# Nanobody mutations at the surface of a class IV aminotransferase

The target was a class IV aminotransferase from Actinomycetota, and the sequence used may represent just one domain of the protein.

Target sequence: MTSELLQYESSALHEVPISLTTQLAVADSFLLEDGRVRNLGMHFERFSRWVEKTSPETQDALEEFFATVVKSLPLEGRWFPRIELHTDQPEGRRLHLRIREAPEALGNAVLWTYPDEDPRVNPLVKGPDLSLGLQLRRRANMLGADEAVLLSESGHIAEGALSAIVWWRGEVLCAPSDDTTWLDSITRREVFAIAEQMGLQTRIEKAKPADLVETEVWMLSSLQAIRQVDSWIDLGGPLAPASHVEAFSKRLRMLSSPIR

The binder was a 118-residue nanobody (VHH). Its residues are numbered sequentially along the chain shown, not by an antibody numbering scheme.

Starting nanobody: QVQLVESGGGLVQAGGSLRLSCAASRSIFDLYTIGWYRQAPGKQRELVADITLLGKTNYADSVKGRFTIARDNAKNTAYLQMNSLKPEDTAVYYCNAKDLADPSDELWGQGTQVTVSS

The site was a largely helical surface. The target's L40, F44, F66, A67 and V70 made up a hydrophobic patch, accompanied by polar residues such as N39, S48, E63 and K71 and by I259 in a loop near the C-terminus. Every structure and outcome described here was computed, and none was measured in a laboratory.

In the starting model, the binder's CDR1 placed D30 against the target's N39 and G41, with a hydrogen bond to the G41 backbone, and L31 against L40, F44 and I259. In CDR2, T52 hydrogen-bonded to the target's E63, L53 rested on F44, and L54 lay against S48, E63 and F66. In CDR3, L100 covered the target's F66 and A67, while A101 met V70 and K71.

All mutations were in the binder. Each step was made from, and compared with, the best design up to that point, called the parent.

## Step 1: L54R

With L54R, the modelled interaction got much weaker. The parent's leucine had fitted against the target's S48, E63 and F66, whereas the arginine variant could not be placed on the target with confidence. A positive charge near E63 might look attractive, but arginine is also longer and costly to bury, and it probably could not replace the nonpolar contact with F66. The starting design remained the parent.

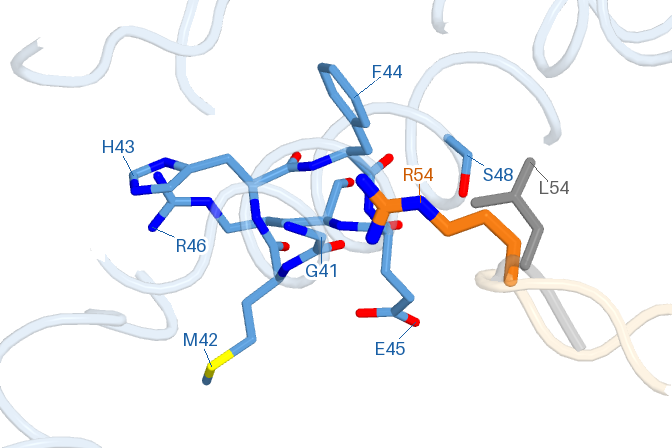
L54R laid onto the parent's pose near the target's F44, E45 and S48, with the old side chain in gray, the new one in orange and target residues in blue. These views use one predicted model apiece and draw its polar contacts as dashes; a bond that most other predictions lack is treated as absent in the text.

## Step 2: L100Y

L100Y was computed to be highly unfavorable. In the parent, this CDR3 leucine sat on the target's F66 and A67, and with tyrosine no reliable binding pose emerged. Aromatic rings can pair well with phenylalanine, but a rigid ring tipped with a hydroxyl may have been too large and too polar for this spot. The mutation was dropped.

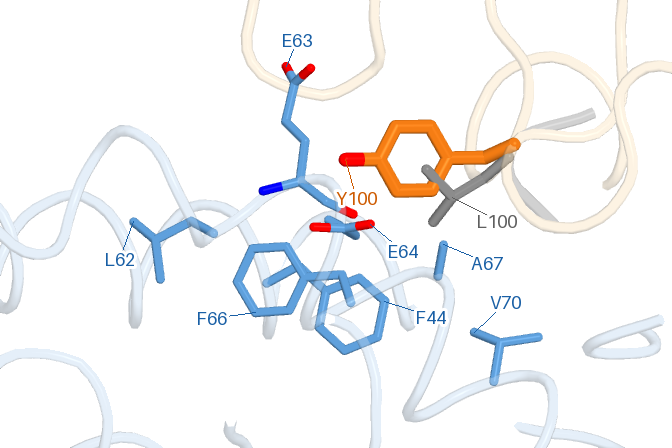
L100Y beside the target's F44, E63, F66, A67 and V70.

## Step 3: L100N

Predicted affinity was far lower with L100N. The leucine's contact with the target's F66 and A67 gave way to an uncertain pose. Asparagine is close to leucine in size and branching, which suggests that polarity was the problem: an amide needs hydrogen-bond partners, and those target side chains offer none. Leucine was kept.

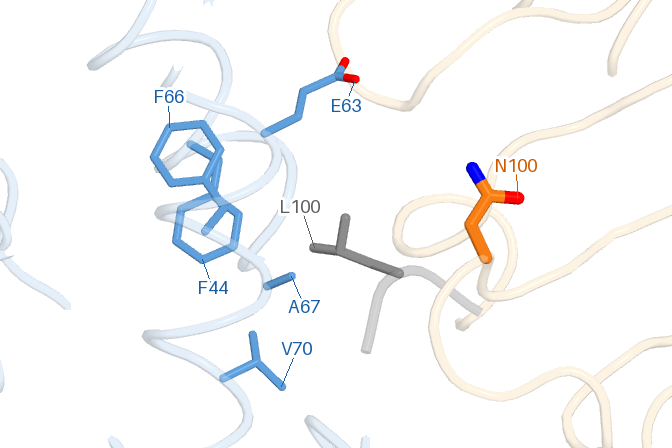
L100N superimposed on the parent's pose, with the target's F44, E63, F66, A67 and V70.

## Step 4: L31P

The modelled interface deteriorated sharply with L31P. The binder's L31 had reached the target's L40, F44 and I259, but the proline variant had no dependable placement. Proline has less reach, lacks a backbone NH and restricts the backbone, so it may have both removed hydrophobic contact and reshaped CDR1. It was not carried forward.

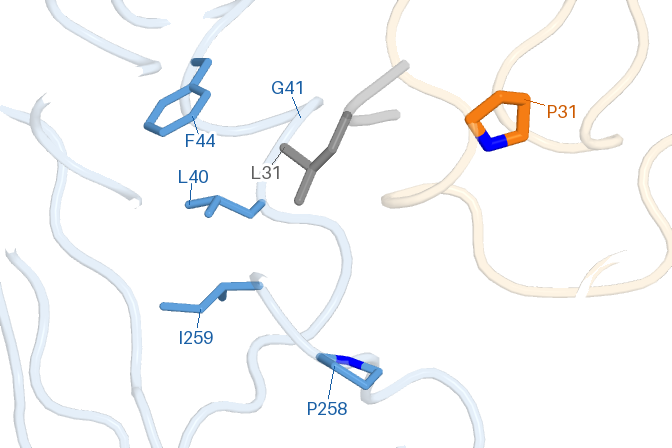
L31P overlaid on the parent's pose, next to the target's L40, G41, F44 and I259.

## Step 5: T33K

T33K was predicted to be harmful. The threonine, in CDR1, had made no consistent contact with the target, yet the lysine variant left the pose of the complex in doubt. The contacts did not explain this, although an indirect effect on the binder's loops was possible. The parent was unchanged.

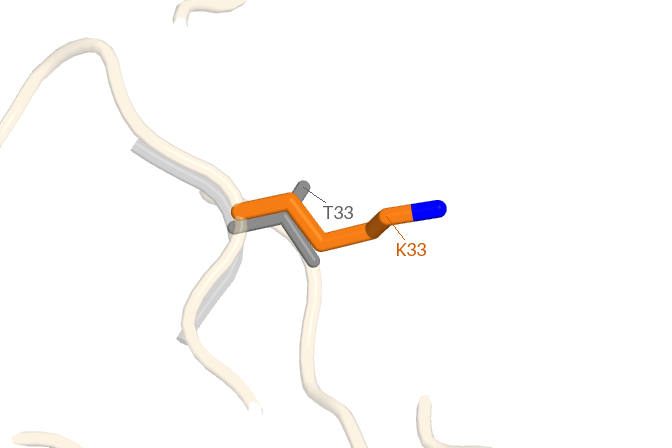
T33K, with no target residue close enough to be drawn.

## Step 6: L31I/L100I

The double mutation L31I/L100I made the modelled interaction much weaker. The binder's L31 had lain against the target's L40, F44 and I259, and L100 against F66 and A67; with isoleucines, no trustworthy pose was found. Isoleucine is as hydrophobic as leucine but branches nearer the backbone, so shape seemed to matter at one or both positions. Neither mutation could be blamed individually, and both were discarded.

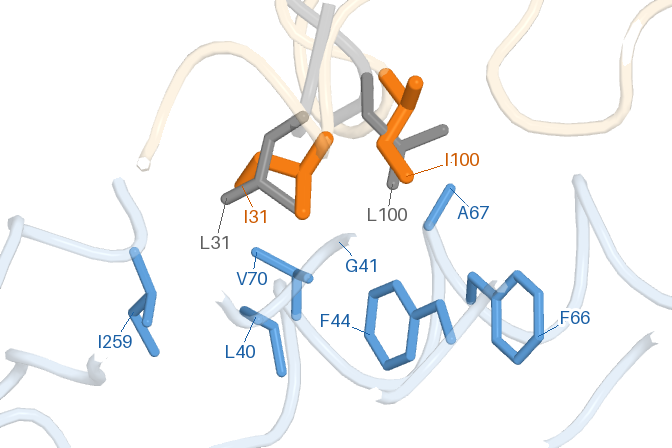
L31I/L100I with the target's L40, F44, F66, A67 and I259.

## Step 7: D99G

With D99G, the modelled interface improved greatly. Neither the aspartate nor the glycine touched the target consistently, so direct contacts did not account for the gain. Position 99 immediately precedes the binder's L100 and A101, and glycine may have let CDR3 present them more comfortably. Removing a negative charge could also have helped. The D99G design became the parent.

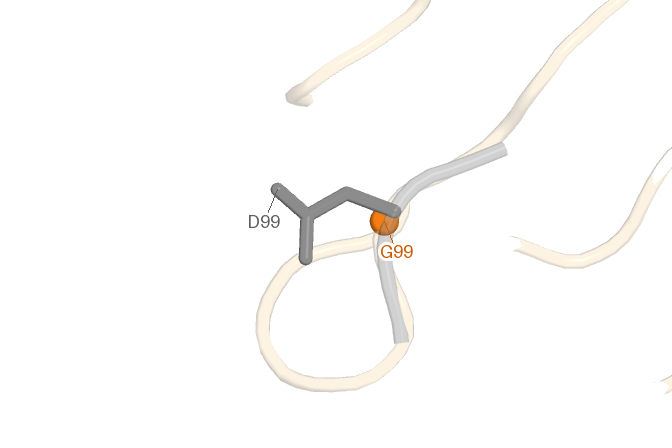
D99G, which had no target residue within drawing range.

## Step 8: Y32R

Y32R was computed to be favorable. This CDR1 position had no lasting contact with the target as either tyrosine or arginine, leaving the reason unclear. Like step 7, it made the binder's net charge more positive, but so had T33K, so charge alone was not a sufficient explanation. The new parent carried Y32R/D99G.

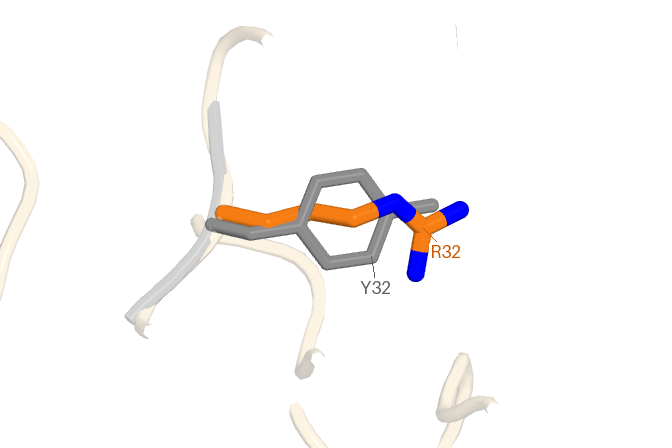
Y32R, with no target residue near enough to appear.

## Step 9: L54A

Predicted affinity was lower with L54A. In the current parent, the binder's L54 lay against the target's E45, S48, E63 and F66, and its backbone hydrogen-bonded to E63. Alanine preserved that bond but lost the packing. The binder gained a hydrogen bond from the L53 backbone to E63 and a contact between L100 and E63, which apparently did not make up for the missing bulk. The mutation was set aside.

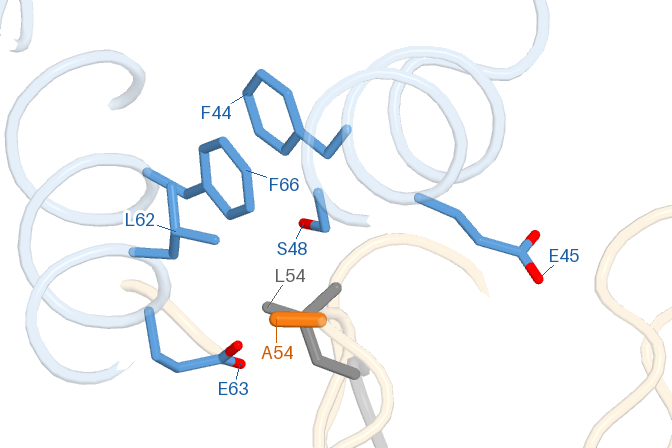
L54A near the target's E45, S48, E63 and F66.

## Step 10: L54H

L54H was predicted to be very harmful. Histidine still touched the target's S48, E63 and F66, but it lost the leucine's contact with E45 and the backbone hydrogen bond to E63. The binder's T52 also lost its bond to E63. New contacts appeared, from the binder's R26 and D30 to N39 and from L100 to E63. The flat, polar ring seemed to occupy the space at the cost of disturbing CDR2, and leucine stayed.

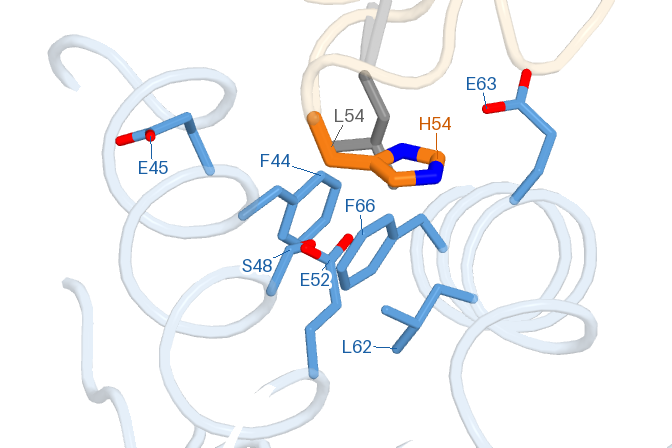
L54H among the target's F44, E45, S48, E63 and F66.

## Step 11: L31P

L31P, this time on the Y32R/D99G parent, made the modelled interaction weaker. Where leucine had nestled against the target's L40, F44 and I259, proline only grazed G41 and F44. Elsewhere in CDR1, R26 met the target's N39, while D30 touched G41 and hydrogen-bonded to the M42 backbone. Unlike in step 4, a pose could be examined, and it supported the idea that proline was too short to cover the hydrophobic patch. The parent was retained.

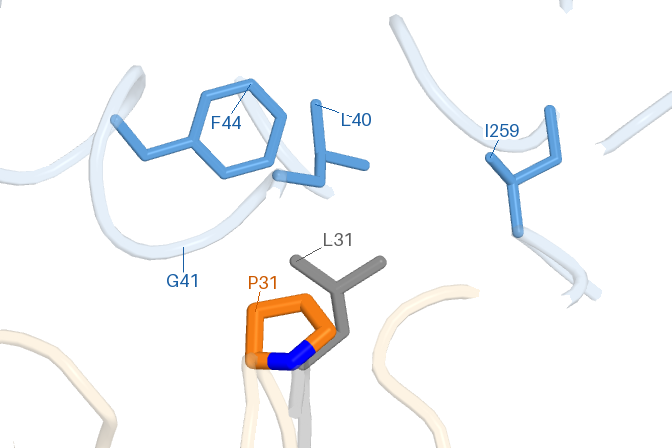
L31P facing the target's L40, G41, F44 and I259.

## Step 12: K56I

K56I was predicted to be harmless, with essentially no change from the parent. Lysine and isoleucine both rested against the target's E63. The lysine had shown no salt bridge to that glutamate, which may explain why its charge was dispensable. With no clear gain, the mutation was not adopted.

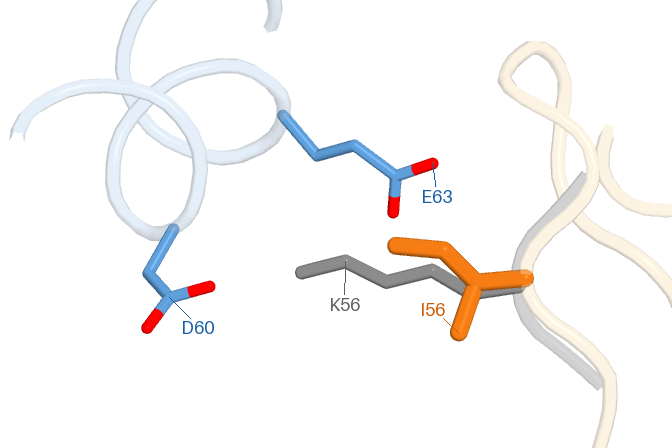
K56I alongside the target's D60 and E63.

## Step 13: D30N/L100H

The modelled interface deteriorated severely with D30N/L100H. The binder's D30 had hydrogen-bonded to the backbone of the target's L40 and G41, and asparagine kept only the bond to G41. At position 100, leucine had covered F44, F66 and A67. Histidine stayed on F66 and A67 but left F44, instead touching E63 and bonding to its backbone. A poor fit for a polar side chain here would agree with steps 2 and 3, though the effects of the two mutations could not be separated. Neither was kept.

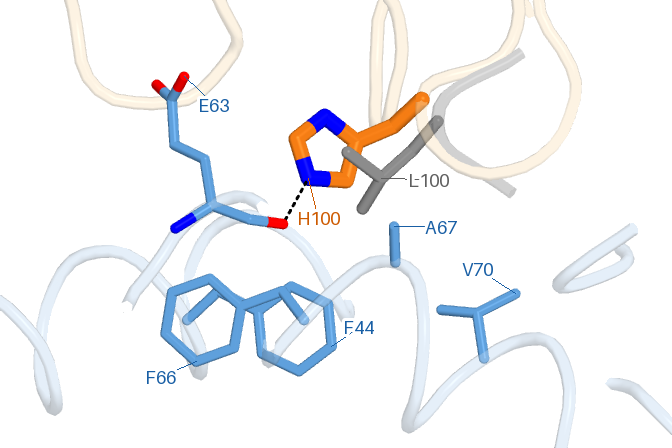
L100H with the target's F44, E63, F66, A67 and V70.

## Step 14: L100F

L100F was computed to be unfavorable. Phenylalanine maintained the leucine's contacts with the target's F44, F66 and A67 and extended to V70, while the binder's L53 gained a contact with E45. The contacts therefore did not explain the decline. The ring may simply have fitted less well than leucine's smaller, more flexible side chain, since touching more of the target does not guarantee a better fit. The parent stood.

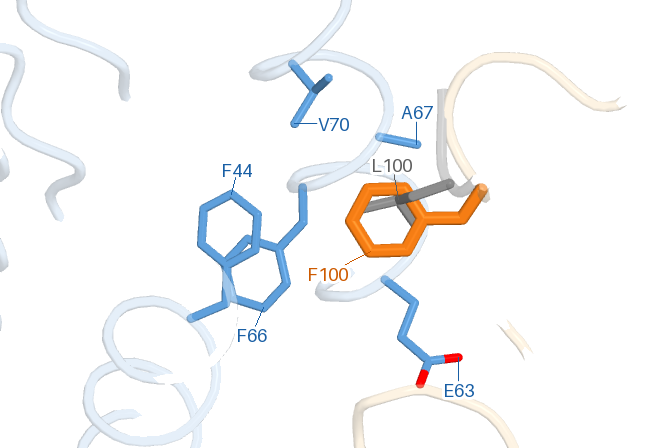
L100F against the target's F44, F66, A67 and V70.

## Step 15: L54S

With L54S, the modelled interaction got weaker. Serine retained the backbone hydrogen bond to the target's E63 and added one from its side chain, but gave up the leucine's packing against E45, S48, E63 and F66. The binder's L53 backbone also bonded to E63, L100 touched E63, and R26 reached N39. As with alanine, extra polar contacts seemed a poor exchange for a well-fitted hydrophobic side chain. Serine was not taken forward.

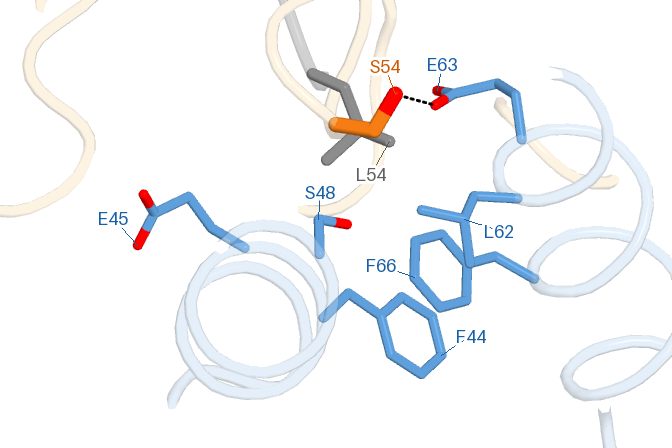
L54S close to the target's E45, S48, E63 and F66.

## Step 16: L53K

L53K lowered the predicted affinity. The binder's L53 had sat on the target's G41 and F44. Lysine kept G41 but traded F44 for contact and a salt bridge with E45. The binder's R26 picked up the target's L255, while the L54 backbone lost its bond to E63. Surface salt bridges compete with water, and this one probably repaid less than was lost. The parent did not change.

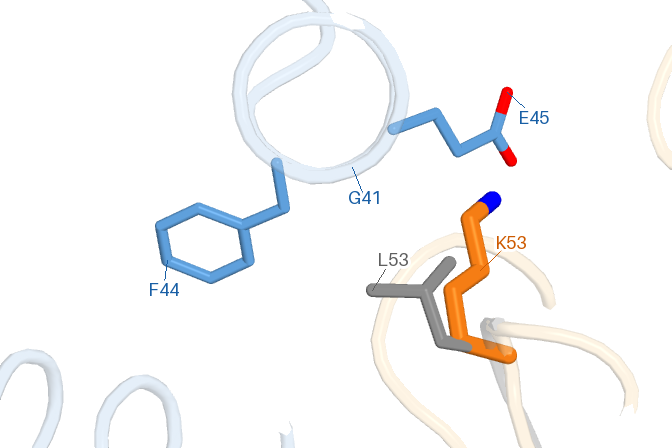
L53K with the target's G41, F44 and E45.

## Step 17: D30E/T52N

The modelled interface improved with D30E/T52N. The longer E30 no longer hydrogen-bonded to the backbone of the target's L40 and G41, and only brushed N39, L40 and G41. N52 touched and hydrogen-bonded to E63, as threonine had.

The clearest new contacts came from the binder's unmutated R26, which settled against the target's L255 and hydrogen-bonded to its backbone and to S257. Meanwhile, the binder's L31 lost I259, L53 lost G41, and the L54 backbone lost its bond to E63. A small repositioning that anchored R26 may have outweighed these losses, but neither mutation could be credited alone. Both were carried forward.

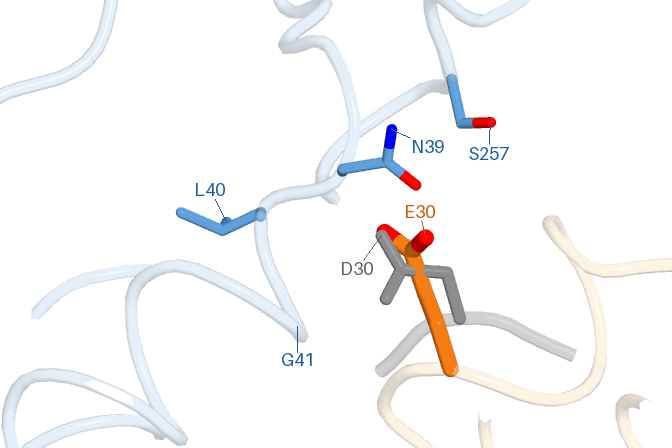
D30E near the target's N39, L40, G41 and S257.

## The final design

The best design overall was D30E/Y32R/T52N/D99G. Its modelled interaction was much stronger than that of the starting nanobody, and its interface was predicted with confidence.

Final nanobody: QVQLVESGGGLVQAGGSLRLSCAASRSIFELRTIGWYRQAPGKQRELVADINLLGKTNYADSVKGRFTIARDNAKNTAYLQMNSLKPEDTAVYYCNAKGLADPSDELWGQGTQVTVSS

From CDR1, R26 engaged the target's L255 and S257, and L31 lay on L40 and F44. From CDR2, N52 hydrogen-bonded to E63, L53 rested against E63, and L54 met L62 and F66. From CDR3, L100 covered F66 and A67, and A101 touched K71.

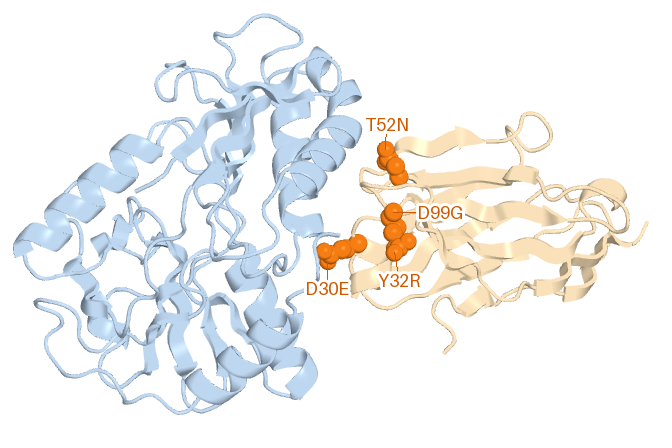
The whole final complex, with the target in pale blue, the binder in pale orange and side chains that differ from the start as orange spheres.

## What the predictions favor against this target

The predictions favored leucine at binder positions 31, 54 and 100, covering the target's hydrophobic surface around L40, F44, F66 and A67. Leucine also beat lysine at 53. At the edges, the best model had a neutral polar side chain at 52 bonding to the target's E63, and arginine at 26 reaching L255 and S257. Away from direct contact, the predictions preferred glycine at 99, which gave the largest gain, and arginine at 32. Position 56 accepted lysine or isoleucine, and the backbone bonds made by D30 were dispensable in the final combination.

They disfavored proline at 31, lysine at 33, small, polar or charged replacements at 54, and polar or aromatic ones at 100. Even isoleucine fared badly when placed at 31 and 100 together. Wherever one of the interface leucines was exchanged for a new hydrogen bond or salt bridge, predicted affinity was lower.